Scientist: The target is an anti-sigma F factor antagonist from Carboxydothermus, and the sequence I have may be only one domain of it. In spore-forming bacteria, proteins of this family help to release sigma F from its inhibitor. The binder is a minibinder of 66 residues, and its starting design is the first parent sequence.

Target sequence: MEKEVKNKVLFVRITGEVDLKEADRLRREVDEIIENYPVKDIVFNLKNVDFIDSSGLGVILGRFKKIRSLGGRVYLASTNEKIKKILELSGFFRIMKGISREEEVWEEKAYEA

Starting design: SELTSELFKIILKLLRKGVSPEIIERASRAMDKALALFLNDDDDEEEEEEIEDEMKDVIYEIEQSN

The predicted pose of the binder on its target:
Amino acid sequence: MEKEVKNKVLFVRITGEVDLKEADRLRREVDEIIENYPVKDIVFNLKNVDFIDSSGLGVILGRFKKIRSLGGRVYLASTNEKIKKILELSGFFRIMKGISREEEVWEEKAYEA
Amino acid sequence: SELTSELFKIILKLLRKGVSPEIIERASRAMDKALALFLNDDDDEEEEEEIEDEMKDVIYEIEQSN
């Protein structure tokens, strides 16, 4: 898992499986960054994610609730068809923005001006 | 929340079994209701029970089919 903050956007790049152990790590590390850096939006880059369970879905949802309370948005980037279907049925695309590549977040923010 | 966590497990189970579009839509609607309760910090215990009952019905129908 790689993390980067740029212009108040936290990029979280996940690889492999988001199971209970990885979900717990994701929760702790993302929350620490939000507490210590100026973060308004999150981009979850899921390009290299091939599995996500209920724990992983819960962590992403919990971070959405936190970011929304700060007035920000959550983006879900580069999902394959399997992950996209899971997220769609879980209701995530009705509350979070799907984008094809993480760099597209800058285009989305430009429209807000 | 415990409700959203349980519904996520059910959604993942439905996808593995390859169920009908009607069952998927029912589960998706229940999930949307659960998300609304969670995101608004709503403690409507009666609505939570209705959502759980709807999802239990979905599970029962899946277990009765081959």

Which part of the target does the binder sit on?

Colleague: It sits on a patch built mostly from helices, with short loop stretches at I52, D53 and G91. The middle is greasy: L57, L61, F64, L89, F92 and I95, with the small residues S54, G58 and S90 among them. Around that lie positive charges, K65, R68, K85 and R94, and one negative charge, E88. The binder covers the patch with its first two helices. On helix 1, F8 reaches S54, L57, G58, L61, S90 and F92, while L12 and L15 lie towards I86. On helix 2, L35, F38 and L39 cover the stretch from L61 to R68, and D32 pairs with R94. Nobody has measured binding here: the structures and the effects of mutations alike come from a structure prediction model.

Scientist: Take S5D first, near the start of the binder's helix 1. Is it likely to hurt the interaction with the target?

Colleague: No, the predicted interaction stays about the same, so the parent sequence is unchanged. S5 only grazes the target's S54, and D5 does little more, touching S54 and G58 lightly. The position is probably too far out on the rim for a new charge to matter much.

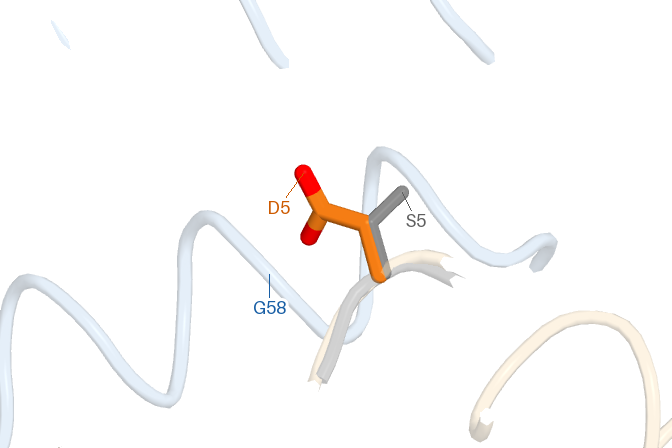
Close-up of S5D on the binder, with the old side chain in gray, the new one in orange and the target's G58 in blue. Throughout, dashed lines are the polar contacts of just the one model drawn; only those that persist from model to model count as bonds in the text.

Scientist: The next design joins I24M, F38Y and L39A, all on the binder's helix 2. Is it predicted to be an improvement on the parent sequence?

Colleague: No, it comes out roughly equal, and the parent sequence stays. M24 still rests on the target's L89, as I24 did. Y38 keeps its contact with L61 and K65 and its backbone hydrogen bond to K65, presumably because tyrosine retains the aromatic ring. A39 is a smaller side chain and reaches only F64, where L39 also covers K65, R68 and I95, though its backbone hydrogen bond to R68 survives. The binder's S28 also loses a hydrogen bond to R94. The prediction can't say whether one mutation offsets another.

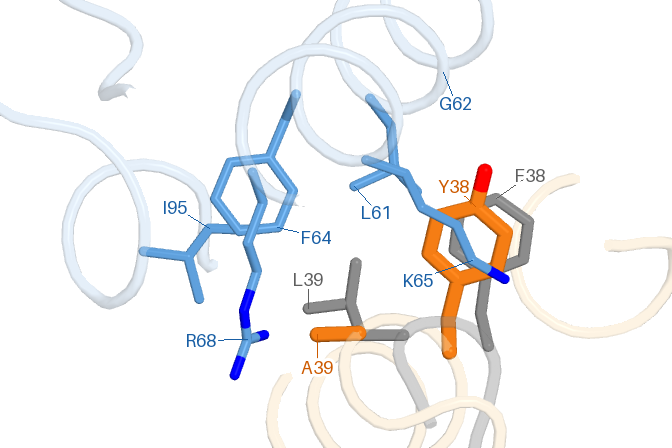
Close-up of F38Y and L39A on the binder, with the target's L61, G62, F64, K65, R68 and I95.

Scientist: Does L14G, in the binder's helix 1, weaken binding?

Colleague: No, it is predicted to strengthen it, and L14G is carried into the parent sequence. The contacts don't really explain why. Neither L14 nor G14 has a steady contact with the target. Elsewhere, the binder's S28 now hydrogen-bonds to the backbone of L89 instead of to R94, and L15 lets go of I86. That is a mixed exchange, and glycine usually makes a helix more flexible, so the gain is best taken as a modelled result without a clear cause.

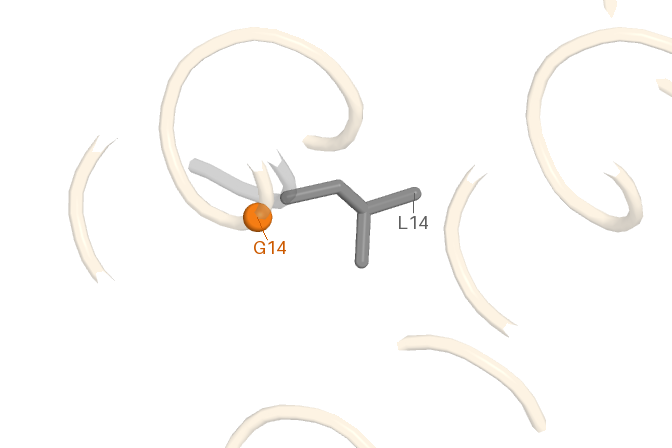
Close-up of L14G on the binder, where no target residue is close enough to be drawn.

Scientist: Now K9R, D32E and L39E together, the first on helix 1 and the others on helix 2. Would they be likely to hurt the interaction?

Colleague: Yes, the design is predicted to bind worse, so all three are dropped. R9 makes only slight contact with the target's S54, where K9 lies against it. E32 still touches R94 but no longer forms the salt bridge that D32 makes. E39 gains a salt bridge with R68 while giving up K65 and I95. One possible reading is that a charged side chain is a poor replacement for leucine beside a greasy residue like I95, but the three mutations can't be separated.

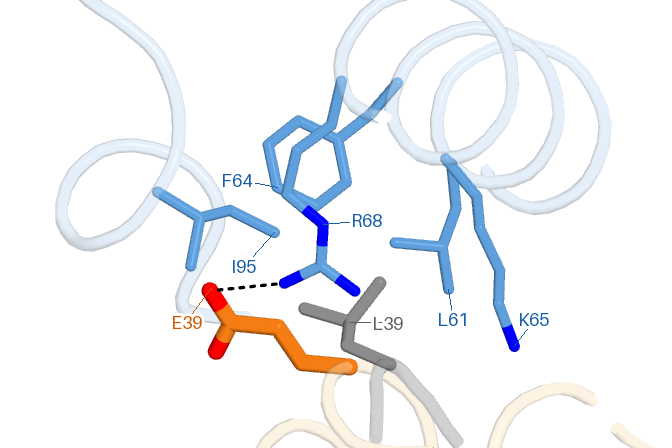
Close-up of L39E on the binder, with the target's L61, F64, K65, R68 and I95.

Scientist: T4V is a single mutation at the start of helix 1. Is it predicted to improve on the parent sequence?

Colleague: No, it is a step backward in the prediction, and T4 stays. T4 rests against the target's L61, while V4 hardly meets it, and the binder's F8 loses its own contact with L61 as well. Valine is greasier than threonine and about the same size, so neither property accounts for the result. What shows is a looser hold on L61, and since the mutation is alone, the loss belongs to it.

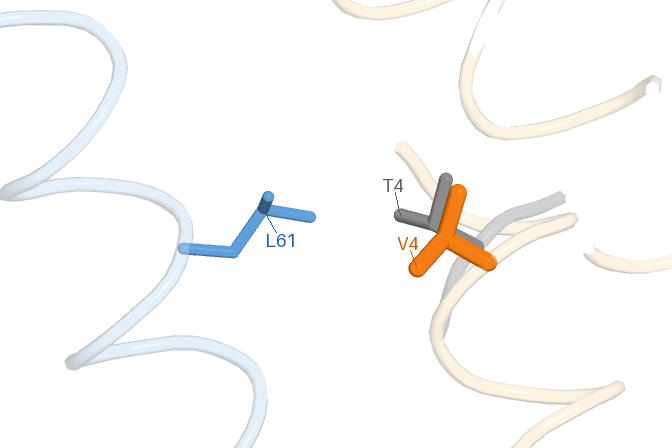
Close-up of T4V on the binder, with the target's L61.

Scientist: Does combining F8V and K9E on helix 1 with M31V on helix 2 weaken binding?

Colleague: Yes, by a large margin in the prediction, and the parent sequence stands. The model no longer places this binder reliably, so there are no new contacts to read. What is at stake is clear from the parent: F8 spans S54, L57, G58, L61, S90 and F92 on the target, K9 lies against S54, and M31 against S90. Valine is much smaller than phenylalanine and probably can't fill the same space, but the blame can't be pinned on F8V alone.

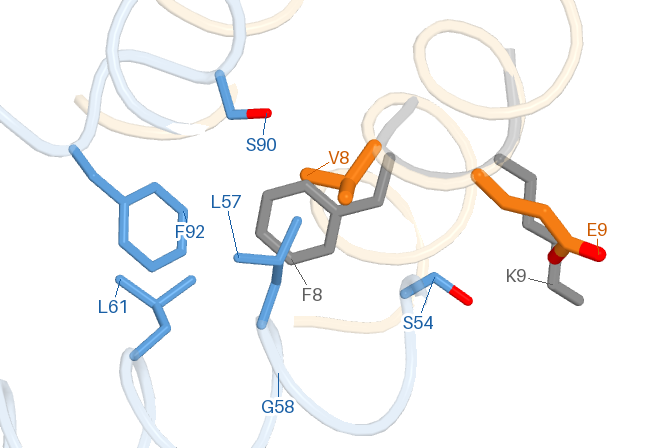
Close-up of F8V and K9E on the binder, with the target's S54, L57, G58, L61, S90 and F92.

Scientist: What about K9H and L15D on helix 1 with F38Q on helix 2? Are they likely to hurt the interaction?

Colleague: Yes, very much so, as modelled, and none of them is kept. Again the predicted placement is too uncertain to trust. In the parent, L15 covers the target's K85 and L89, and F38 covers L61 and K65. The design puts polar or charged groups in place of both greasy side chains, which probably costs more than D15 could recover from being near K85. Which mutation does the most damage is unknown.

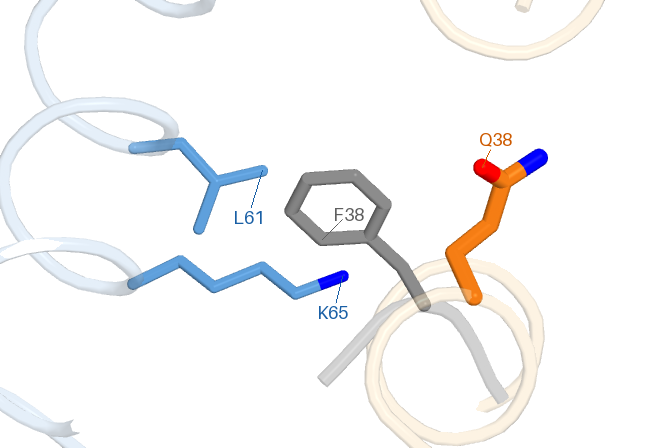
Close-up of F38Q, with the variant laid onto the earlier design's pose and the target's L61 and K65 drawn.

Scientist: F8K, K9E and N40E come next, with N40 near the end of helix 2. Is this design predicted to be an improvement?

Colleague: No, it falls far behind the parent sequence, which is retained. The model finds no dependable way to dock it. F8 is the parent's broadest greasy contact, and a charged lysine is a likely misfit against the target's L57, L61 and F92. K9 touches S54, and N40 only brushes R68. K9E also appears in the failed design with F8V, so neither design isolates position 8 or position 9.

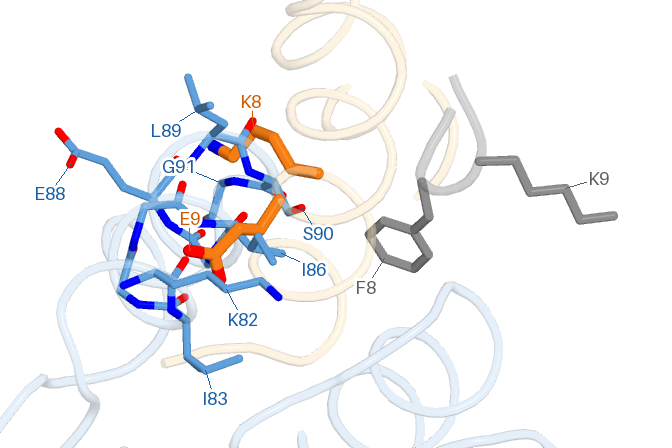
Close-up of F8K and K9E, with the variant laid onto the earlier design's pose and the target's stretch from K82 to G91 drawn.

Scientist: Does putting S5D back in, now with I24L and E25Q on helix 2, weaken binding?

Colleague: No, the prediction has it stronger, and all three mutations join the parent sequence. D5 still only skims the target's S54. L24 keeps the contact with L89 that I24 had, and Q25 gains a light touch on L89 where E25 had no steady contact. L15 regains I86, and S28 hydrogen-bonds to R94 again. S5D alone made little difference in the starting design, which hints that the gain lies more with the other two, but nothing here tests them separately.

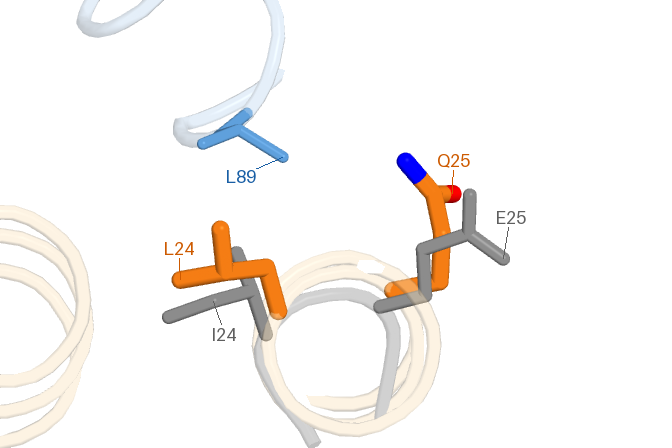
Close-up of I24L and E25Q on the binder, with the target's L89.

Scientist: D32Q removes a negative charge from helix 2. Is that likely to hurt the interaction?

Colleague: No, the predicted interaction is about the same, and D32 stays in the parent sequence. D32 forms a salt bridge with the target's R94. Q32 has no charge to do that, but it still lies against R94. The hydrogen bond from S28 to R94 goes too. This salt bridge, then, probably contributes little overall.

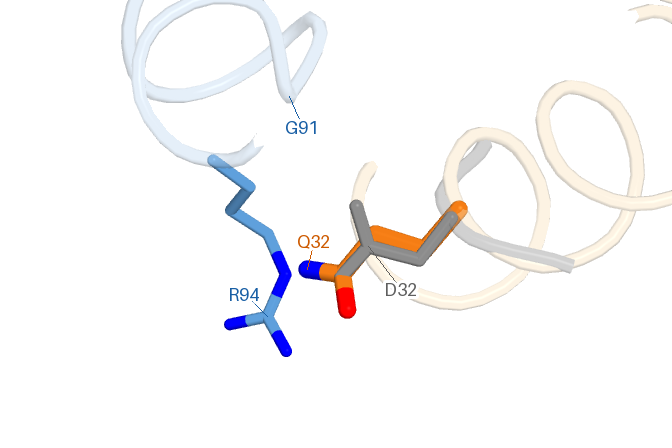
Close-up of D32Q on the binder, with the target's G91 and R94.

Scientist: The next design has E6Q on helix 1, P21E on helix 2 and E63A on helix 3. Is it predicted to beat the parent sequence?

Colleague: No, the two are roughly level, so the parent is unchanged. Positions 6 and 63 have no steady contact with the target before or after. E21 does gain a salt bridge with K85, as opposite charges allow, but L15 loses its own contact with K85. The new contact may simply be offset by the lost one.

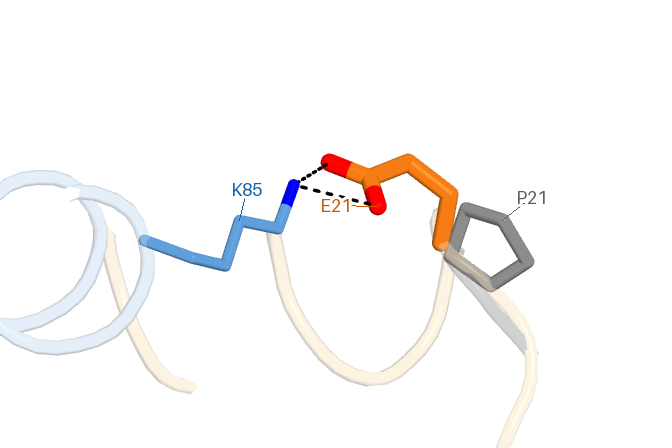
Close-up of P21E on the binder, with the target's K85.

Scientist: Does the set L15A, L35W and F38E weaken binding?

Colleague: Yes, severely, according to the prediction, and the parent sequence remains. No trustworthy placement comes out. The parent's L15 covers K85, I86 and L89 on the target, L35 covers L61 and G91, and F38 covers L61 and K65. The set shrinks one greasy contact, enlarges another and puts a charge at the third. Any of these could plausibly do harm, and the design can't say which does.

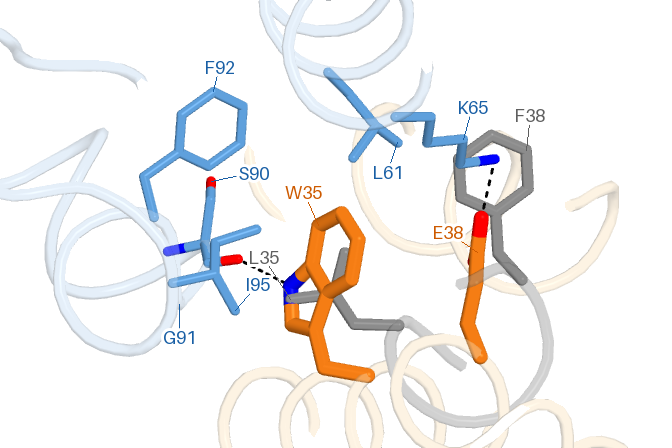
Close-up of L35W and F38E on the binder, with the target's L61, K65, S90, G91, F92 and I95.

Scientist: F38Y returns, this time with E2K at the start of helix 1 and Q64N near the end of helix 3. Is it likely to hurt the interaction?

Colleague: No, binding is expected to stay about the same, and the parent is kept. Y38 again holds L61 and K65 and keeps its backbone hydrogen bond to K65, very likely because the ring is still there. Positions 2 and 64 have no steady contact with the target in either version.

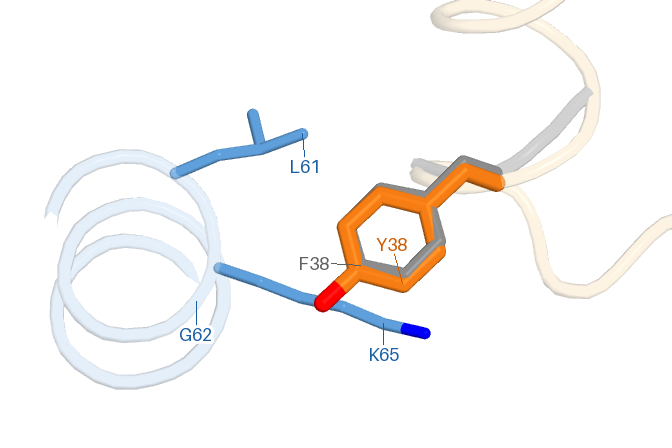
Close-up of F38Y on the binder, with the target's L61, G62 and K65.

Scientist: L12I on helix 1 goes with L24F and M31K on helix 2. Is that an improvement on the parent sequence, as predicted?

Colleague: No, it is a large step backward, and nothing is carried forward. The model loses its grip on where the binder sits. In the parent, L12 nestles among D53, S54, L57 and I86 of the target, L24 meets L89, and M31 meets S90. M31K puts a charge where a greasy side chain was, a likely cost, but the changes of shape at 12 and 24 can't be ruled out.

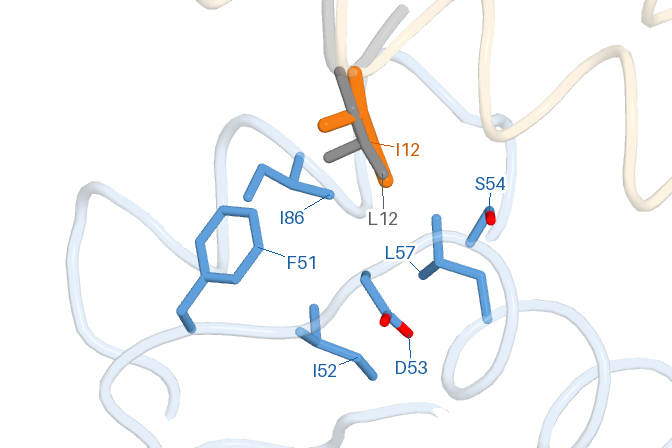
Close-up of L12I on the binder, with the target's F51, I52, D53, S54, L57 and I86.

Scientist: Does combining L15K, F38M and L39S weaken binding?

Colleague: Yes, and the predicted loss is large, so the parent sequence holds. Once more there is no pose worth reading. L15 lies against K85, I86 and L89, so K15 would probably bring a positive charge close to the target's own lysine. F38M gives up the aromatic ring, and L39S replaces a greasy side chain that covers F64, K65 and I95 with a small polar one. The three effects stay tangled.

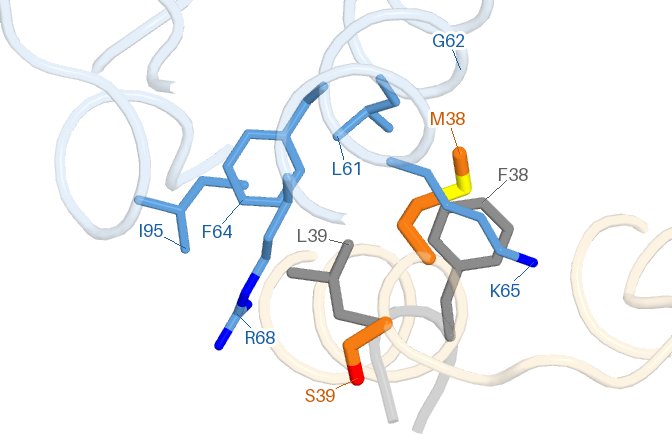
Close-up of F38M and L39S on the binder, with the target's L61, G62, F64, K65, R68 and I95.

Scientist: And L35I, alone on helix 2: is it likely to hurt the interaction?

Colleague: No, the prediction puts it level with the parent sequence, and L35 stays. I35 keeps the target's L61 but loses G91. Nearby, F38 picks up G62 while L39 loses I95. Isoleucine is as greasy as leucine and the same size, which probably explains why so little changes.

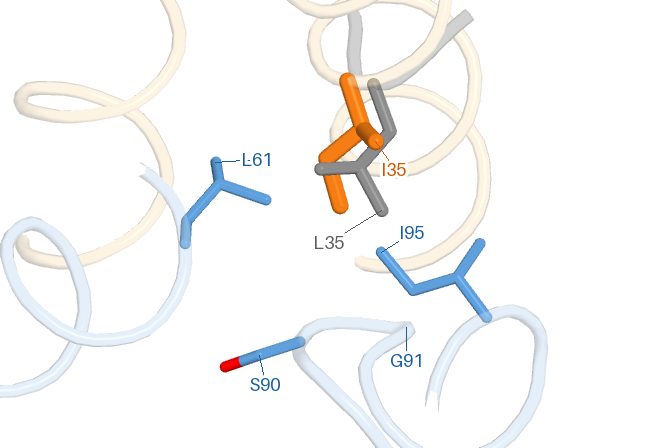
Close-up of L35I on the binder, with the target's L61, S90, G91 and I95.

Scientist: Which design ends up best, then?

Colleague: The parent sequence as it now stands, which is the starting design plus S5D, L14G, I24L and E25Q. It is predicted to be far better than the start, and its modelled interface is a confident one.

Final design: SELTDELFKIILKGLRKGVSPEILQRASRAMDKALALFLNDDDDEEEEEEIEDEMKDVIYEIEQSN

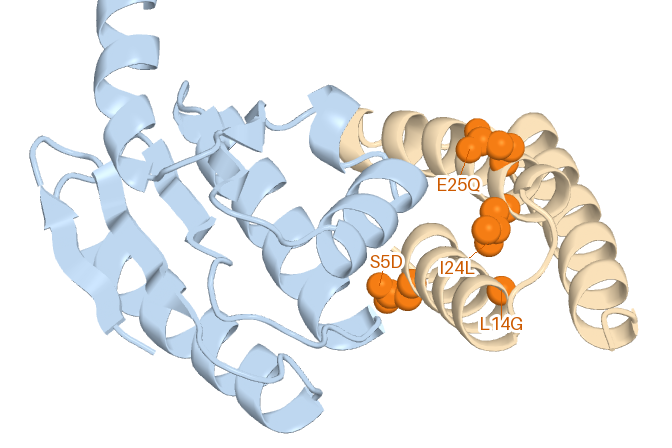
The whole final complex, with the target in pale blue, the binder in pale orange and the side chains that differ from the start as orange spheres.

Scientist: What does this target want from a binder?

Colleague: The predictions favor a greasy face across two helices. On helix 1, F8, L12 and L15 cover the target from L61 across to L89. Every design that changes one of them fails badly, but always with other mutations alongside, so keeping them is the cautious choice rather than a proven need. T4 has firmer support, since T4V alone is predicted to weaken binding.

On helix 2, position 38 seems to want an aromatic ring: tyrosine is tolerated twice, while glutamine, glutamate and methionine appear only in designs that fail. Position 35 accepts leucine or isoleucine, and tryptophan appears only in a failed set. Position 24 suits leucine and tolerates methionine. At 39, leucine is the safe choice: alanine passes in one combination, while glutamate and serine occur only in losing ones.

Charge seems to help less than one might guess. D32 pairs with the target's R94, yet glutamine does about as well, and a new salt bridge from E21 to K85 brings no predicted gain. What to avoid, above all, is placing polar or charged side chains where the binder's greasy residues meet the target. Finally, L14G shows that a residue without steady contact can still matter in the prediction, even when the contacts don't say why.